User: The target is a bacterial DUF4325 domain-containing protein. Where does my 70-residue minibinder sit on it?

Target sequence: MALRIYLEKTVGENCSSIDDGIKVLHLISPELVKGASVEVDFKGVNSLLTPFLNACFGELLERFGREVTMTHVVMRNVSDEFLQRVNGYIDRKNEENTKNSDREMLQELFDEDDLTDISL

Starting binder: SPRDNMITATIITLITITIILKIIRKRIAELEAMAPSKKNREEIIHLQKKEFYFEVKFELHMSDLDFLLN

In silico complex, binder last:
Amino acid sequence: MALRIYLEKTVGENCSSIDDGIKVLHLISPELVKGASVEVDFKGVNSLLTPFLNACFGELLERFGREVTMTHVVMRNVSDEFLQRVNGYIDRKNEENTKNSDREMLQELFDEDDLTDISL
Amino acid sequence: SPRDNMITATIITLITITIILKIIRKRIAELEAMAPSKKNREEIIHLQKKEFYFEVKFELHMSDLDFLLN
Repeated sequence: MALRIYLEKTVGENCSSIDDGIKVLHLISPELVKGASVEVDFKGVNSLLTPFLNACFGELLERFGREVTMTHVVMRNVSDEFLQRVNGYIDRKNEENTKNSDREMLQELFDEDDLTDISL
Repeated sequence: SPRDNMITATIITLITITIILKIIRKRIAELEAMAPSKKNREEIIHLQKKEFYFEVKFELHMSDLDFLLN
């Protein structure tokens, strides 16, 4: 029996921040480590933005790869628009072909004193 | 409003990425103007990978802005 995560109950109607993405990631990741599937329910979600997608789906792709993520993270009650947005994000993330954080990518461009916790 | 806050944050992020891309492209142009060397060619390739990384991020945040404005 798969765990079902209700995004609106977990992070609110706007899936828009890094912190929100981290919360959802921490619910999904243990299930994928066990080889289980997870259902993610989009009912009540009104926005789905890149900072959230980075912190949740981006990290899932980094840790588990595309095949495991797309097979075991099942999206429910998702509009065609939001489904296309998630799938488009995953496709563009695969094109990056990089594992470095934003901070690591920036280190050669800026002095260490200029850097903060940056996540783009 | 939450929508206005999300729009503002997205615009700031796009501006930040634009500045990063300008810095990367300037450094590539500087290396291309120098005498050819293996070291310079390798650094250009390294910077082009960073350029692509941030171009993808620009596209993603631009898609957010388009969504928020429409």

Advisor: The binder's second helix lies across a target patch that includes Leu49, Thr50, Phe82 and Arg85, and continues past Tyr89 and Arg92. Both binder helices also meet the target's C-terminal stretch. All structures and binding outcomes here are computed predictions, not laboratory measurements. Each mutant is made from, and compared with, the best design so far, called the parent sequence.

User: Binder Phe52, in the second helix, only grazes target Glu95 and Glu96. Would the F52N mutant bind less well than the starting design?

Advisor: No, it is predicted to bind far better, and becomes the parent sequence. Asn52 has no lasting target contact. Elsewhere, binder Ile17 meets target Leu120, and binder Lys50 trades its salt bridge with target Glu108 for a hydrogen bond to the Gln107 backbone. Removing a poorly buried ring beside acidic residues may help, but the contacts do not clearly explain so large a gain.

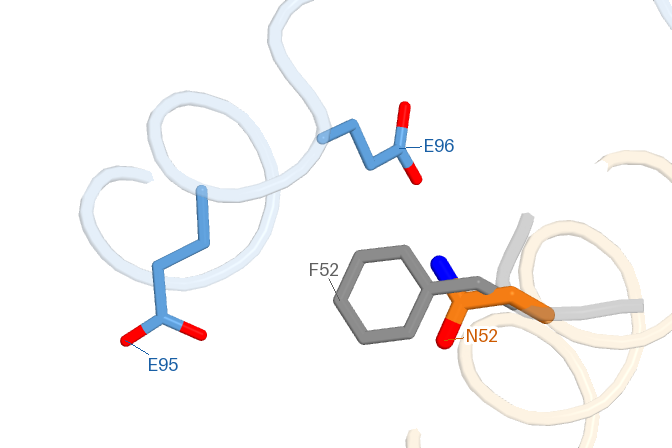
F52N beside target Glu95 and Glu96, with the old side chain gray, the new one orange and target residues blue. Only one of the repeated predictions is pictured each time, with dashes for its possible hydrogen bonds; the text goes by what most predictions agree on, which may be fewer bonds.

User: Binder Asp64 rests against target Leu49 and Thr50, hydrogen-bonds to Thr50's backbone and side chain, and forms a salt bridge with Arg85. Does D64N make the association less stable?

Advisor: Yes, the modelled association becomes far less stable, and the mutant cannot be placed reliably. Asparagine keeps the size but loses the charge and turns an acceptor oxygen into a donor group, so this site probably needs the carboxylate.

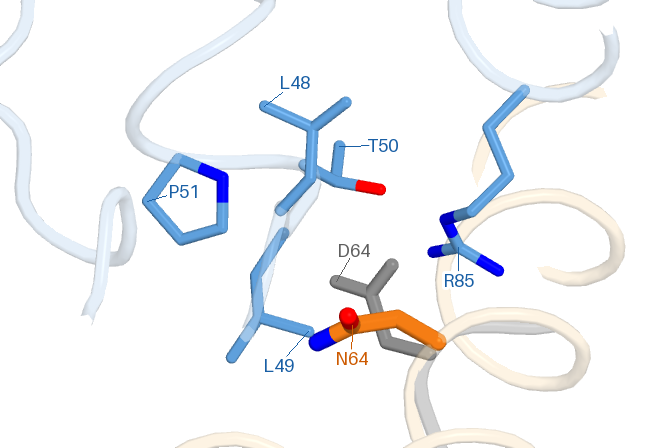
D64N laid onto the parent's pose, near target Leu49, Thr50 and Arg85.

User: Binder Thr13, in the first helix, brushes target Leu120. Does binding get worse or better with T13I?

Advisor: Most likely neither, by prediction, so Thr13 stays. Ile13 finds no steady partner, and the pose shifts. Binder Gln48 and Lys49 gain contacts among target Asn100, Arg103 and Glu104, while binder Ile20 and Ile23 leave the target's Leu106 and Phe110 patch. These changes may offset each other.

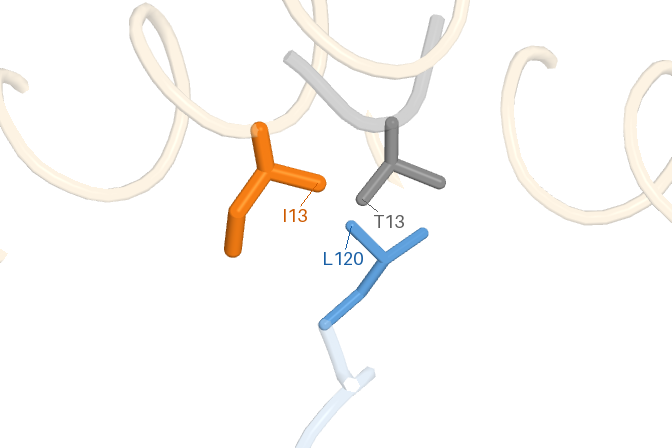
T13I with target Leu120.

User: Binder Met6 lies against target Asn14, Ser16 and Leu49. Binder Lys50 touches target Met105 and hydrogen-bonds to the backbones of Met105 and Gln107. Would M6S with K50Y bind less well than the parent sequence?

Advisor: Yes, predicted binding is weaker, and neither swap is kept. Ser6 only skims target Ser16 and Leu49. Tyr50 touches target Met105 and hydrogen-bonds to Asn100 and Glu108, but neighboring binder residues lose contacts with target Asp102 and Leu106. Losing methionine's nonpolar reach is a plausible cause, though either swap could be responsible.

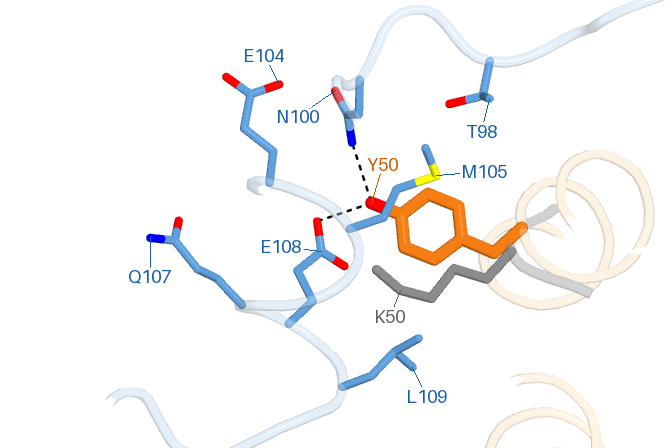
K50Y among target Asn100, Met105, Gln107 and Glu108.

User: Binder Asn5, early in the first helix, has no regular target partner. Does N5K make the association less stable?

Advisor: No, computed stability is about the same, and Asn5 stays. Lysine does not engage the target either, which probably explains why its charge matters little.

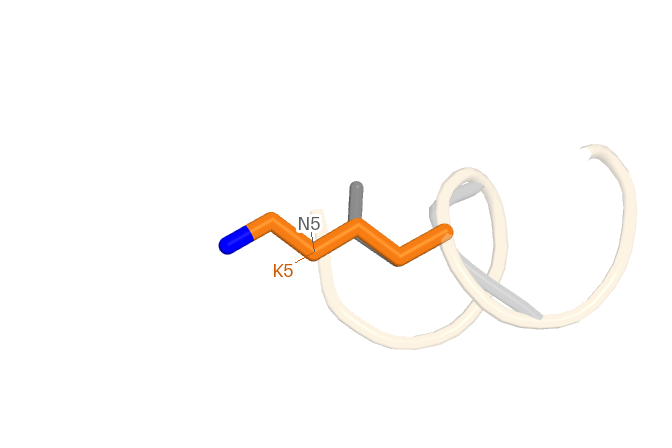
N5K, with no target residue near enough to draw.

User: Binder Leu68, near the end of the second helix, leans on target Leu49. Is binding worse or better with L68V?

Advisor: Far worse, the prediction says, so leucine stays. Val68 still touches target Leu49, but binder Leu60 loses its packing against target Thr50. The shorter, beta-branched valine is less suited to a helix and may seat this whole end less snugly.

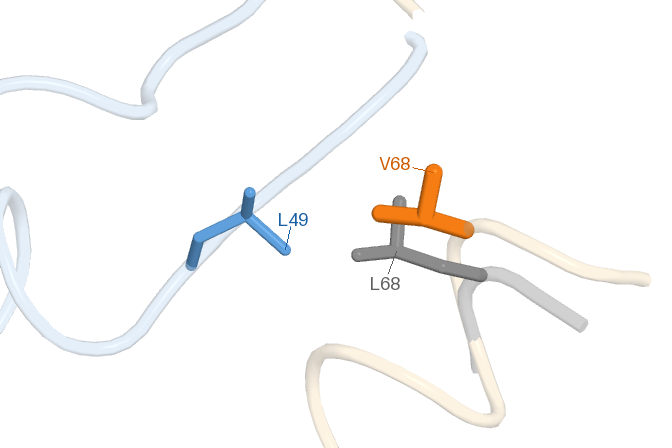
L68V against target Leu49.

User: Binder Phe67 nestles against target Ser47, Glu81 and Phe82, while binder Asp64 holds target Thr50 and Arg85. Would D64Q with F67R bind less well?

Advisor: Yes, it is expected to bind far less well, and is set aside. No trustworthy pose emerges. Removing both a carboxylate and an aromatic ring probably undoes this patch, but the pair cannot apportion the loss.

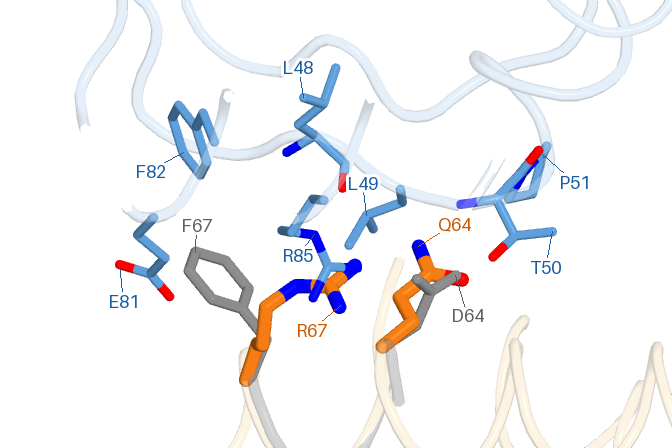
D64Q and F67R laid onto the parent's pose, near target Thr50, Glu81, Phe82 and Arg85.

User: Does F67R alone, removing the ring from that same target patch, make the association less stable?

Advisor: Yes, far less stable in the prediction, again without a dependable pose, so Phe67 stays. This swap is damaging even with binder Asp64 intact. Although target Glu81 offers an opposite charge, flexible arginine apparently cannot replace a ring packed against target Phe82.

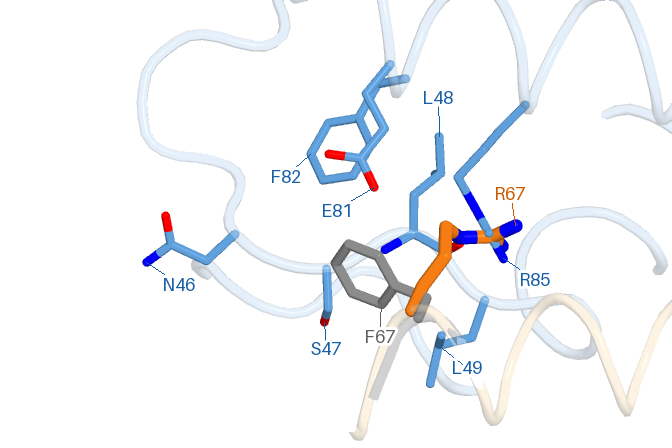
F67R laid onto the parent's pose, near target Ser47, Glu81 and Phe82.

User: Binder Asn52 has no steady contact. Binder Lys57 pairs with target Asp102, touches Leu120 and bonds to its backbone, and sits near the like-charged Lys93. Does binding get worse or better with N52L and K57R?

Advisor: Better, most likely, according to the prediction, and this mutant becomes the parent sequence. Leu52 packs against target Glu96 and Lys99. Arg57 hydrogen-bonds to target Asn54 and forms a salt bridge with Glu96, though Lys93 remains close. The pose shifts, bringing binder Lys49 onto target Asn100 and taking binder Ile20 and Ile23 off their target patch. Both new side chains may contribute, but neither is tested alone.

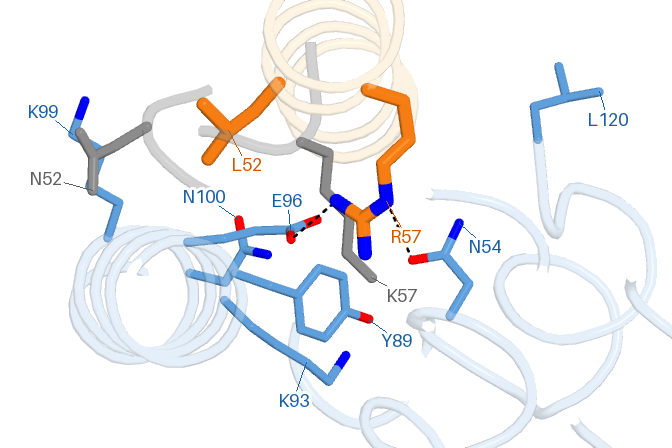
N52L and K57R with target Asn54, Lys93, Glu96 and Lys99.

User: Binder Arg57 now links target Asn54 and Glu96, beside Lys93. Would R57Q bind less well than the parent sequence?

Advisor: No, it is predicted to bind better, and is carried forward. Gln57 keeps the hydrogen bond to target Asn54. Binder Val56 gains contact with target Glu96, while binder His61 loses target Pro51. Relief from repulsion by target Lys93 may outweigh the lost salt bridge.

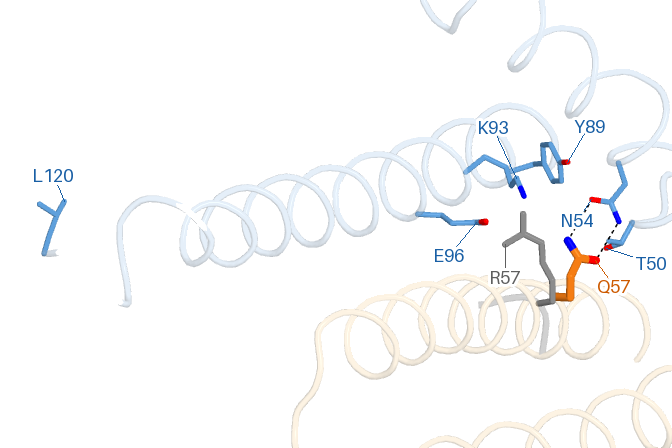
R57Q with target Asn54, Lys93 and Glu96.

User: Binder Lys49, in the second helix, rests on target Asn100. Does K49N make the association less stable?

Advisor: No, modelled stability is about the same, so Lys49 stays. Asn49 keeps that contact and adds hydrogen bonds to target Arg103 and Glu104. Such bonds may do little more than replace bonds to water.

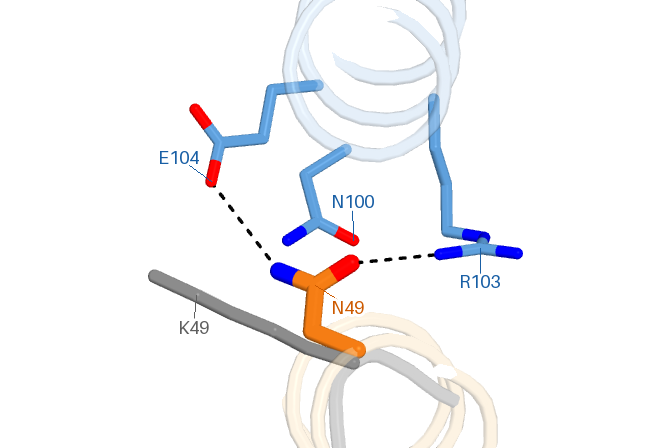
K49N with target Asn100, Arg103 and Glu104.

User: Binder Lys38 just reaches target Asp111 and Asp114, and binder Lys49 touches target Asn100. Is binding worse or better with K38G and K49R?

Advisor: Neither, as far as the prediction shows, and the parent sequence stands. Gly38 has no steady contact, while Arg49 keeps target Asn100 and adds a salt bridge with Glu104. Binder Glu42 also leaves the like-charged target Asp111. These peripheral changes may be small or may cancel.

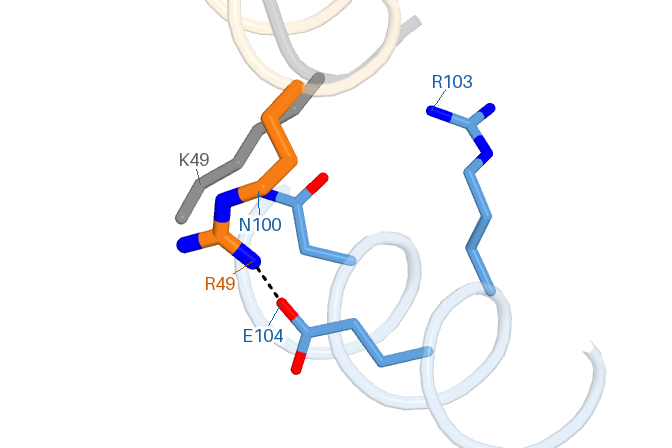
K49R with target Asn100, Arg103 and Glu104.

User: Binder Tyr53 lightly touches target Lys93 and Glu96, and binder Gln57 hydrogen-bonds to target Asn54. Would Y53E with Q57Y bind less well?

Advisor: Yes, less well by prediction, so both swaps are dropped. Tyr57 lies against target Asn54 without the hydrogen bond, and Glu53 grazes target Glu96. The lost bond or the meeting of two acids could be the cause, and this mutant cannot separate them.

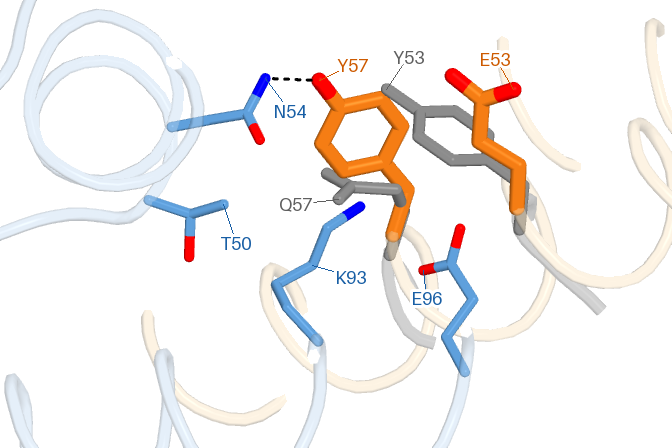
Y53E and Q57Y with target Asn54, Lys93 and Glu96.

User: Binder Leu52 sits against target Glu96 and Lys99, and binder Val56 against target Arg92 and Glu96. Do L52Y and V56I make the association less stable?

Advisor: No, expected stability is about the same, and neither is kept. Both larger residues retain those partners, and binder Tyr53 settles against target Glu96. This stretch seems to accept extra bulk without rewarding it.

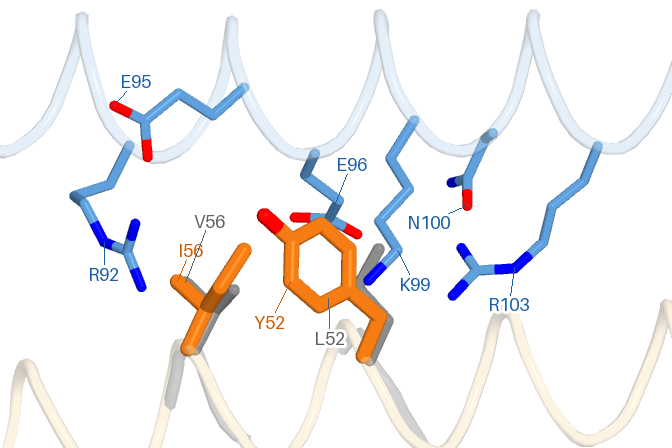
L52Y and V56I with target Arg92, Glu96 and Lys99.

User: With binder Lys38 skimming target Asp111 and Asp114, and binder Lys49 on target Asn100, do K38Y and K49S make binding worse or better?

Advisor: Most likely neither: predicted binding is similar, and both lysines stay. Tyr38 brushes target Asp111, Ser49 hydrogen-bonds to target Asn100, and binder Glu42 again moves away from target Asp111. Both positions appear tolerant of quite different side chains.

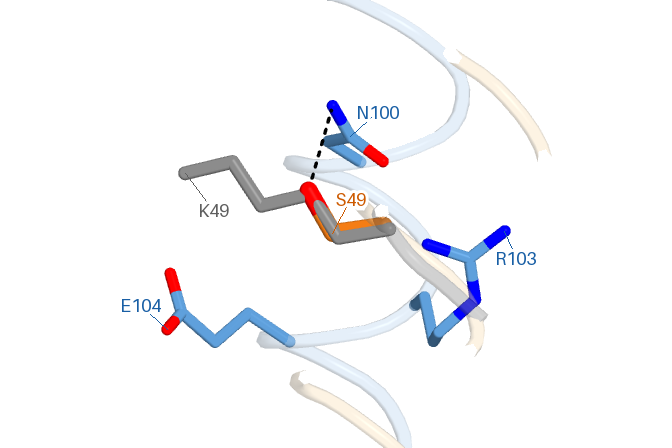
K49S with target Asn100, Arg103 and Glu104.

User: Binder Tyr53 makes only glancing contact with target Lys93 and Glu96. Would the Y53H mutant bind less well?

Advisor: No, about as well in the prediction, and Tyr53 stays. Histidine touches the same residues just as lightly, suggesting that neither ring contributes much in this pose.

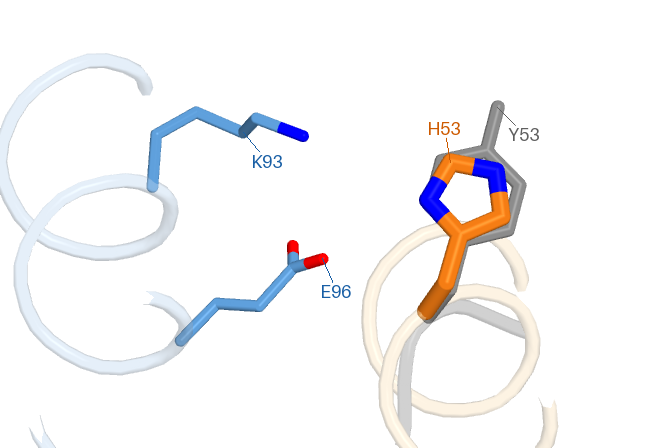
Y53H with target Lys93 and Glu96.

User: Binder Pro2, at the start of the first helix, grazes target Asn14. Does P2K make the association less stable?

Advisor: No, computed stability is about the same, so Pro2 stays. Lys2 also only grazes target Asn14, probably too loosely to matter. Binder Glu42 parts from target Asp111, again without evident benefit.

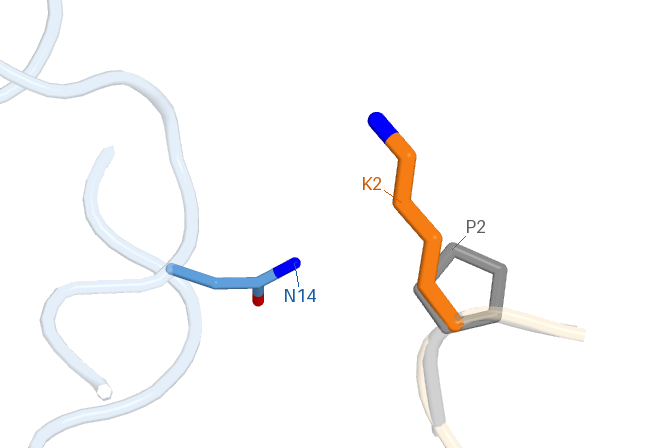
P2K beside target Asn14.

User: Binder Gln57 hydrogen-bonds to target Asn54, and binder His61 rests on target Thr50. Does binding get worse or better with Q57E and H61F?

Advisor: Neither is predicted, and the parent sequence stands. Glu57 keeps the bond to target Asn54 and adds a salt bridge with Lys93, while Phe61 covers target Thr50 and Pro51. The cost of stripping water from the new charge may cancel the added contacts, or the swaps may offset each other.

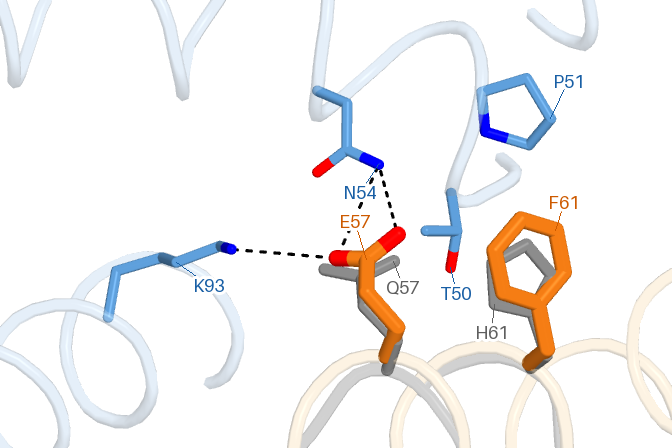
Q57E and H61F with target Thr50, Pro51, Asn54 and Lys93.

User: Which design is best overall?

Advisor: It is the mutant produced by R57Q, which differs from the start by F52L and K57Q. It is predicted to bind far better than the start, with a confidently modelled interface.

Its sequence: SPRDNMITATIITLITITIILKIIRKRIAELEAMAPSKKNREEIIHLQKKELYFEVQFELHMSDLDFLLN

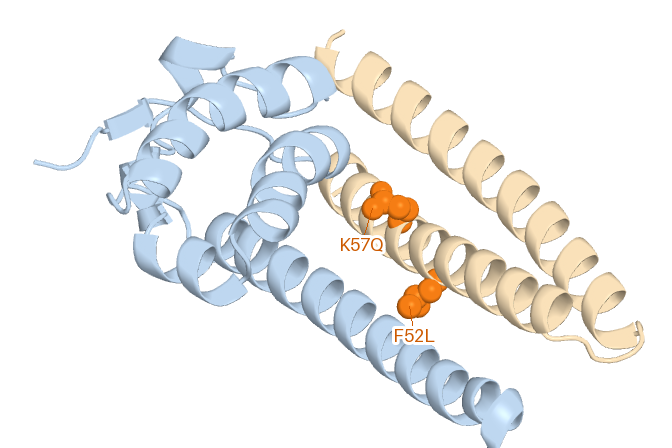
The whole final complex, with the target pale blue, the binder pale orange and the side chains changed by F52L and K57Q as orange spheres.

User: What does this target want from a binder?

Advisor: The predictions favor an interface anchored by the end of the binder's second helix. That means a carboxylate at 64 for target Thr50 and Arg85, phenylalanine at 67 for target Ser47, Glu81 and Phe82, and leucine at 68 for target Leu49. Binder Glu59, Leu60 and Ser63 add contacts with target Arg92, Tyr89 and Arg85 respectively, though no swap tests them.

Along the same helix, they favor a residue at 57 that hydrogen-bonds to target Asn54 without bringing positive charge near Lys93, as glutamine does. Side chains with nonpolar bulk at 52 and 56 suit the stretch around target Glu96 in the final pose. Binder positions 2, 5, 13, 38 and 49 look tolerant, and extra polar contacts at 49 bring no evident gain.

They argue against neutralizing binder Asp64, putting arginine at 67 or shortening Leu68. Less certainly, because the evidence comes from paired swaps, they also disfavor trimming binder Met6, placing tyrosine at 50 or 57, and putting an acid at 53.